The target is a BlaI/MecI/CopY family transcriptional regulator from Planctomycetaceae.

Target sequence: MNQPKEKIPDAERDVLVCLNQLGEATVKEISQALEPVRKMEPSSVMTLLKRLEARKLVTKRKGDKGKAFLFRATRESVRAYRHLLNDLFQGVFGGDTLAFMSSFFETRKPSEEEITQLQELLDDLREQKQKKGDQS

Starting nanobody, numbered sequentially along the chain: QVQLQESGGGLVQAGGSLRLSCAASGSLSSFDYVGWYRQAPGKQREFVAISVSVLKFYAGSVKGRFTISRDNAKNTVYLQMNSLEPEDTAVYYCNVKKDGQQYWGQGTQVTVSA

Predicted complex (target, then binder):
Amino acid sequence: MNQPKEKIPDAERDVLVCLNQLGEATVKEISQALEPVRKMEPSSVMTLLKRLEARKLVTKRKGDKGKAFLFRATRESVRAYRHLLNDLFQGVFGGDTLAFMSSFFETRKPSEEEITQLQELLDDLREQKQKKGDQS
Amino acid sequence: QVQLQESGGGLVQAGGSLRLSCAASGSLSSFDYVGWYRQAPGKQREFVAISVSVLKFYAGSVKGRFTISRDNAKNTVYLQMNSLEPEDTAVYYCNVKKDGQQYWGQGTQVTVSA
């Protein structure tokens, strides 16, 4: 007796991971980015995108310069493969946050906005540490 | 059930290069991730490189020198190892994860002489 697993099919997962790396992308761009990992024609990618859209894991909008749709992974898409990232973080990196983050951003360079947000987080943590240091 | 067979190991001088190959009995695209680990004598097996969809992760000690890649048509995972150092001497294992289960190859010996 097969019990359903709480994860999506592998091909749909690969499309989601690809979209989260690309941000927004056309079907052609997704097909091209996937080729080293999973060769899929644009028509096959479109079929998967329609399934993901029906499950509210991607959205689409009309592109600014053309008629092609731009697809984006929703916030809920992270749930569909979060266990995989957590398995890597805990199992491969041993819970080492800096090693995991460093390796992750080498595969995708962070944006200036992401760098700024990380810096603000670090500044907040430093400020909390200084308050504790003043009390000692 | 997944079977993995590594090849491409051998003896090489420091500064040299090798390419390891791992043939899988199933489709690479069906795996959660594929990767390489290594184990030196007297040490625990350690992570080297992992490929997850379009993402690649490397151990700090091999960054910039090693590259993981795949050829899905051949169901083969590669590890290109450049600028090899004596501390890279180890048995290298191909690893895949599918449906929560890990599978390992038999390993291939890489020996880097000074």

Every structure and outcome here reflects how a prediction model sees the interface, not a laboratory measurement.

Problem: Binder Ser30 in CDR1 grazes target Asp10, while binder Phe57 in CDR2 rests against target Leu88, Phe93, Ser103 and Phe104. Is the binder improved by Ser30 to Gly and Phe57 to Val?

Solution: It appears not; predicted binding worsens, and the starting nanobody remains the parent sequence for the next step. Val57 keeps target Phe93 and Ser103 but loses Leu88 and Phe104, so it probably underfills this hydrophobic patch.

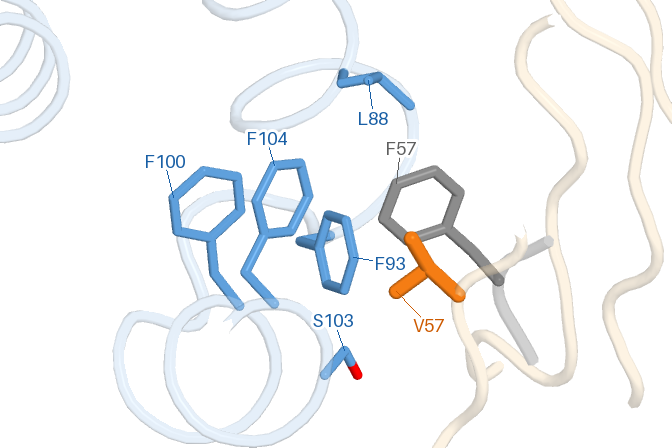
Phe57 to Val, with the old side chain gray, the new one orange, and target residues including Leu88, Phe93 and Phe104 blue. The close-ups each come from a single predicted structure, whose polar contacts are dashed; only those that persist from model to model count as bonds in the text.

Problem: Binder Asp32 in CDR1 lies near the like charge of target Asp10, and binder Asp99 in CDR3 salt-bridges target Lys7. How is binding affected by Asp32 to Gly and Asp99 to Asn?

Solution: Negatively, by prediction, so the parent sequence stays. No reliable pose emerges. Losing the salt bridge may outweigh any relief from repulsion.

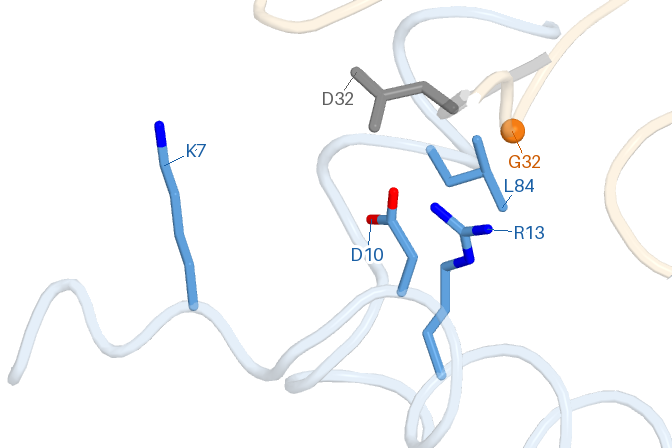
Asp32 to Gly, beside target Lys7, Asp10 and Arg13.

Problem: In binder CDR2, Val54 contacts target Cys18 and Gln21, and Lys56 brushes target Ser103. Any binding penalty from Val54 to Ser and Lys56 to Gln?

Solution: Yes, a large predicted penalty, and neither replacement is kept. The binder cannot be placed confidently. Polar serine may be a poor substitute for valine's hydrophobic packing.

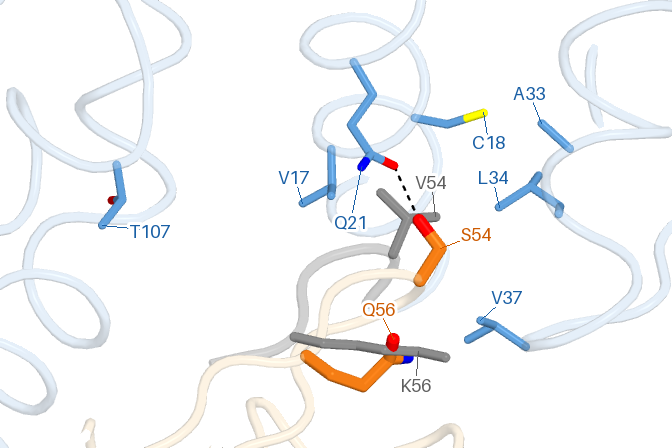
Val54 to Ser and Lys56 to Gln, with target Cys18, Gln21 and Thr107.

Problem: Binder Tyr33 (CDR1) touches target Leu88, binder Leu55 (CDR2) touches target Val17 and Gln21, and binder Lys97 (CDR3) salt-bridges target Asp87. Is combining Tyr33 to Asp, Leu55 to Glu and Lys97 to Ser affinity-enhancing, affinity-reducing or neutral?

Solution: Strongly affinity-reducing in the model; the parent sequence stands. The pose is uncertain, but acids facing hydrophobic residues and a broken salt bridge could both contribute.

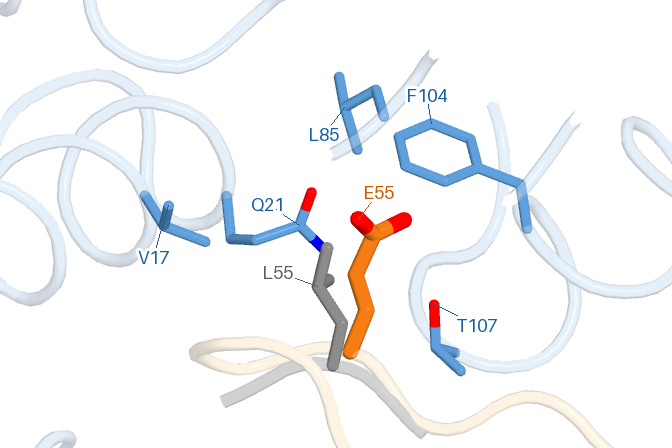
Leu55 to Glu, overlaid on the parent pose near target Val17 and Gln21.

Problem: Binder Ser30 skims target Asp10, binder Tyr33 meets target Leu88, and binder Leu55 meets target Val17 and Gln21. Do Ser30 to Ala, Tyr33 to Leu and Leu55 to Ser improve the binder?

Solution: Apparently not; computed binding worsens, and all are dropped. Ala30 has no stable partner, Leu33 touches target Asp87 and Leu88, and Ser55 hydrogen-bonds to target Gln21. The pose shifts, separating binder Phe47 from target Phe93 and binder Ile50 from target Val92, which may explain the decline.

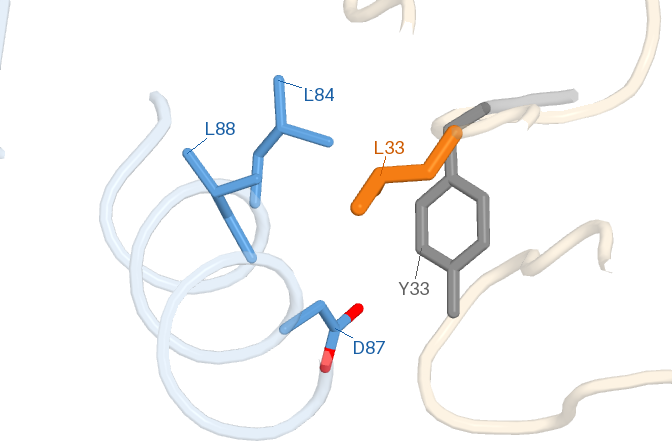
Tyr33 to Leu, beside target Leu84, Asp87 and Leu88.

Problem: Binder Ser53 in CDR2 hydrogen-bonds to target Asp14. Both it and binder Leu55 touch target Val17, and Leu55 also reaches target Gln21. How do Ser53 to Lys and Leu55 to Ser affect binding?

Solution: Very negatively, as modelled, leaving the parent sequence unchanged. There is no dependable pose. Ser55 still allows one in the previous step, so the long lysine may be hard to accommodate.

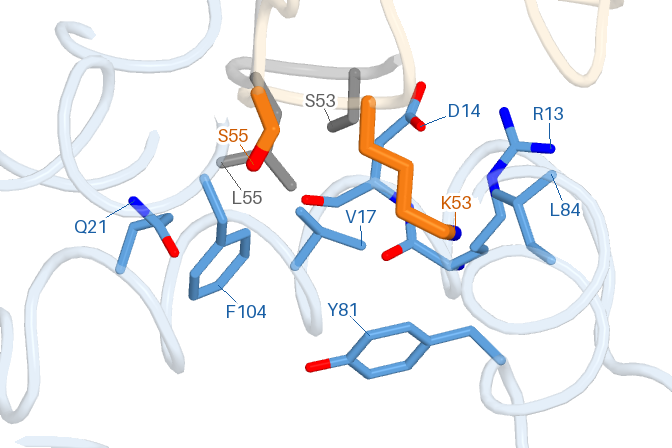
Ser53 to Lys and Leu55 to Ser, overlaid on the parent pose near target Asp14, Val17 and Gln21.

Problem: Binder Asp32 sits near target Asp10, and binder Lys56 hardly reaches target Ser103. Any penalty from Asp32 to Glu and Lys56 to Thr?

Solution: Yes, a predicted penalty, so both are discarded. The Thr56 backbone hydrogen-bonds to target Thr107, but Glu32 approaches another acid, target Asp87. That repulsion may contribute, along with lost packing against target Leu88 and lost backbone hydrogen bonds to target Arg38 and Ser103.

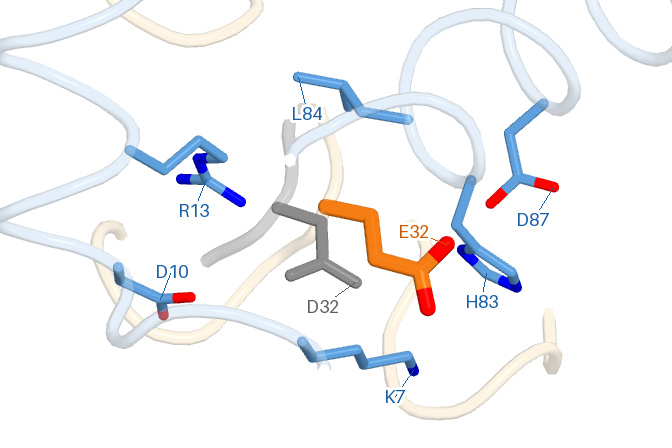
Asp32 to Glu, with target Asp10, Leu84 and Asp87.

Problem: Binder Ser30 grazes target Asp10, binder Ser53 engages target Asp14 and Val17, and binder Asp99 pairs with target Lys7. Do Ser30 to Asn, Ser53 to Tyr and Asp99 to Ala enhance affinity, reduce it or leave it alone?

Solution: They sharply reduce predicted affinity, and the parent sequence stays. Placement is unreliable. Tyrosine may crowd the serine's site, while alanine cannot form the salt bridge.

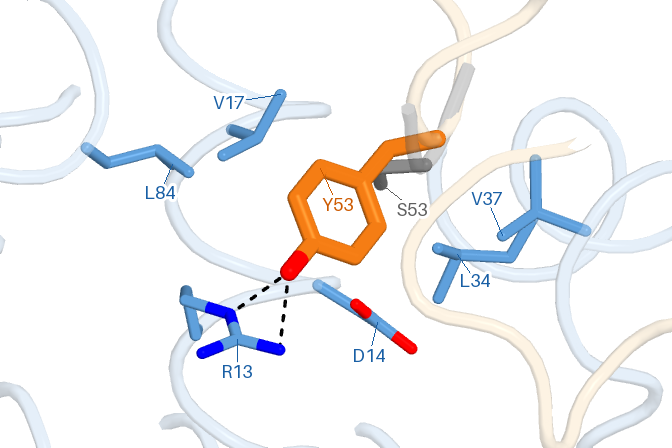
Ser53 to Tyr, near target Arg13, Asp14 and Val17.

Problem: Binder Ser29 in CDR1 hydrogen-bonds to and lies against target Arg38. Binder Tyr33 contacts target Leu88, and binder Ser53 contacts target Asp14 and Val17. Is the binder improved by Ser29 to Gly, Tyr33 to Asn and Ser53 to Arg?

Solution: It appears not; predicted binding is far worse, and nothing carries forward. The model settles on no clear arrangement. Bulk at position 53 is again a suspect, though not isolated.

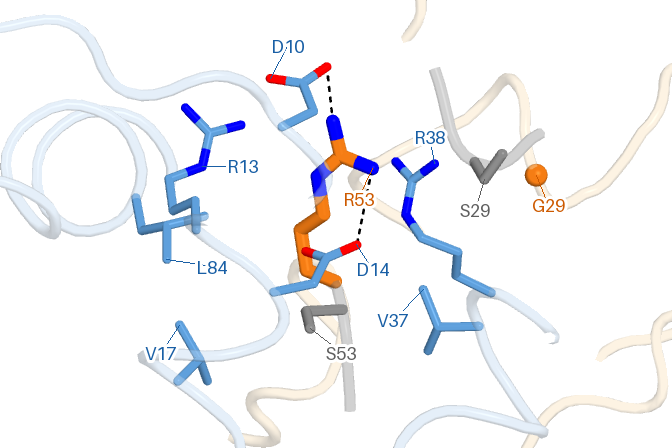
Ser53 to Arg and Ser29 to Gly, with target Asp14, Val17 and Arg38.

Problem: In binder CDR2, Val52 lies against target Leu84 and Leu88, and Leu55 against target Val17 and Gln21. How is binding affected by Val52 to Phe and Leu55 to Tyr?

Solution: Positively, by prediction, and this variant becomes the parent sequence. Both residues retain their partners. Phe52 adds target Val17 and Leu85, while Tyr55 adds target Phe104 and a hydrogen bond to target Glu114. Binder Asp32 now touches target Leu84. The rings probably fill hydrophobic space, outweighing lost framework packing against target Val37 and a lost backbone bond to target Ser103.

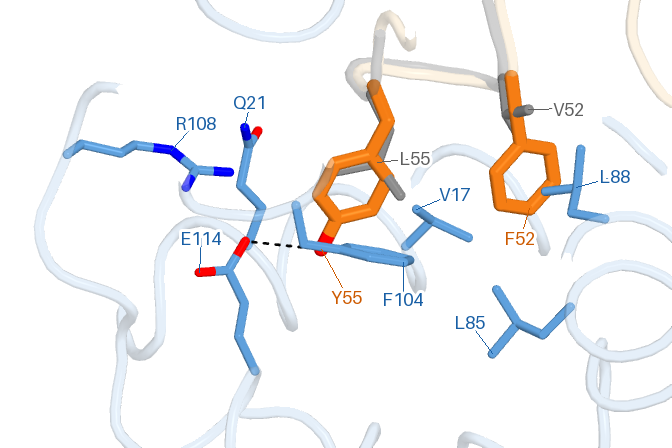
Val52 to Phe and Leu55 to Tyr, with target Val17, Leu85, Phe104 and Glu114.

Problem: The binder's Ser29 backbone hydrogen-bonds to target Arg38. Binder Tyr55 engages target Val17, Gln21, Phe104 and Glu114, and binder Tyr58 in CDR2 skims target Ser103. Any penalty from Ser29 to Leu, Tyr55 to Val and Tyr58 to Phe?

Solution: None; it is a predicted bonus, and all three join the parent sequence. Leu29 keeps the backbone bond and adds packing against target Arg38. Val55 retains only target Gln21, and Phe58 still skims target Ser103. However, binder Phe52 gains target Tyr81, and binder Val54 gains target Val17 and Leu34. CDR2 may settle more snugly, though no single replacement can be credited.

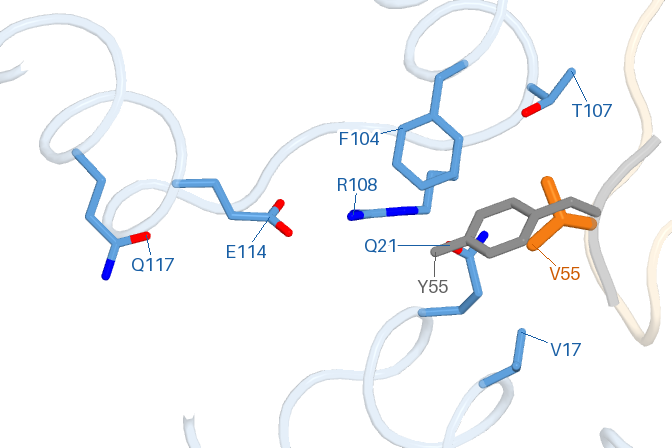
Tyr55 to Val, with target Val17, Gln21, Phe104 and Glu114.

Problem: Binder Asp32 leans on target Leu84, while binder Lys56 and Phe58 brush target Thr107 and Ser103, respectively. Is combining Asp32 to Ile, Lys56 to Asp and Phe58 to Tyr affinity-enhancing, affinity-reducing or neutral?

Solution: Strongly affinity-reducing, as computed, so the parent sequence holds. No trustworthy pose results, and the modest original contacts do not explain so large a loss.

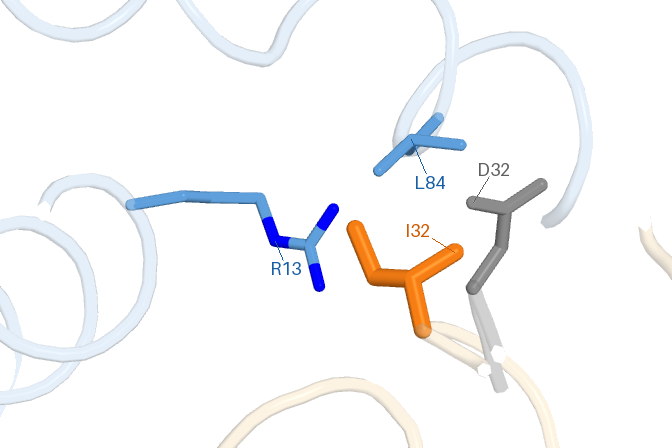
Asp32 to Ile, overlaid on the parent pose near target Arg13 and Leu84.

Problem: Binder Asp32 contacts target Leu84, and binder Ser53 engages target Asp14 and Val17. Do Asp32 to Gly and Ser53 to Gly improve the binder?

Solution: Apparently not; expected binding falls steeply, and neither is kept. The pose is unresolved. Glycines remove side-chain contacts and may loosen both loops.

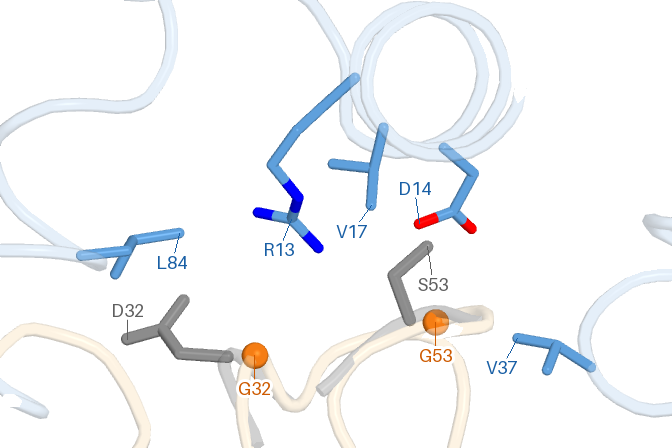
Asp32 to Gly and Ser53 to Gly, overlaid on the parent pose near target Asp14, Val17 and Leu84.

Problem: Binder Leu29 engages target Arg38, and binder Val54 nestles among target Val17, Cys18, Gln21 and Leu34. How do Leu29 to Gln and Val54 to Ser affect binding?

Solution: Very negatively in the prediction; the parent sequence stays. As with the earlier Ser54 variant, placement is uncertain, suggesting that this site prefers a nonpolar side chain.

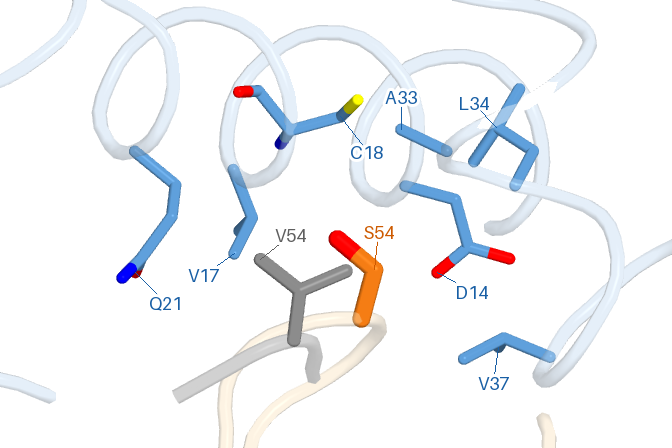
Val54 to Ser, among target Val17, Cys18, Gln21 and Leu34.

Problem: Binder Ile50 in CDR2 touches target Val92, and binder Lys97 salt-bridges target Asp87. Binder Phe57 contacts target Leu88, Phe93, Phe100, Ser103 and Phe104. Any penalty from Ile50 to Asn, Phe57 to Asp and Lys97 to Tyr?

Solution: Yes, a large predicted one, and all are dropped. No convincing pose appears. Likely causes are polar groups facing a hydrophobic patch and the missing salt bridge.

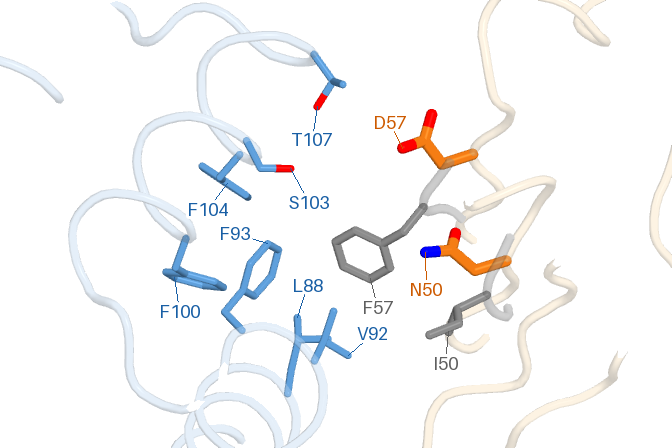
Phe57 to Asp and Ile50 to Asn, with target Val92, Phe93, Phe100 and Phe104.

The best design overall carries Ser29 to Leu, Val52 to Phe, Leu55 to Val and Tyr58 to Phe. It is predicted to bind far better than the start, with moderate confidence in its interface.

Final sequence: QVQLQESGGGLVQAGGSLRLSCAASGSLLSFDYVGWYRQAPGKQREFVAISFSVVKFFAGSVKGRFTISRDNAKNTVYLQMNSLEPEDTAVYYCNVKKDGQQYWGQGTQVTVSA

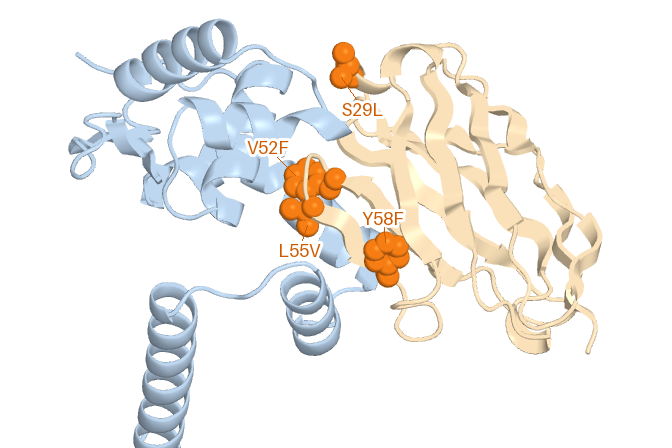
The final complex, with the target pale blue, the binder pale orange and side chains that differ from the start as orange spheres.

Against this target, the predictions favor a largely hydrophobic CDR2 laid across the helices, although every step combines replacements, so individual preferences are inferred. On the binder, they favor aromatic Phe52 against target Val17, Tyr81, Leu84 and Leu88, and aromatic Phe57 against target Phe93, Phe100 and Phe104. Nonpolar binder Val54 and Val55 sit by target Gln21, while binder Phe47 and Ile50 cover target Val92.

Around that core, they favor small, polar binder Ser53 bonding to target Asp14, binder Tyr33 and positive Lys97 engaging target Asp87, and binder Leu29 against target Arg38. They disfavor variants with bulky residues or glycine at binder position 53, serine or acids in place of the CDR2 hydrophobes, a smaller residue at 57, or replacements of binder Asp32, Tyr33, Lys56, Lys97 or Asp99.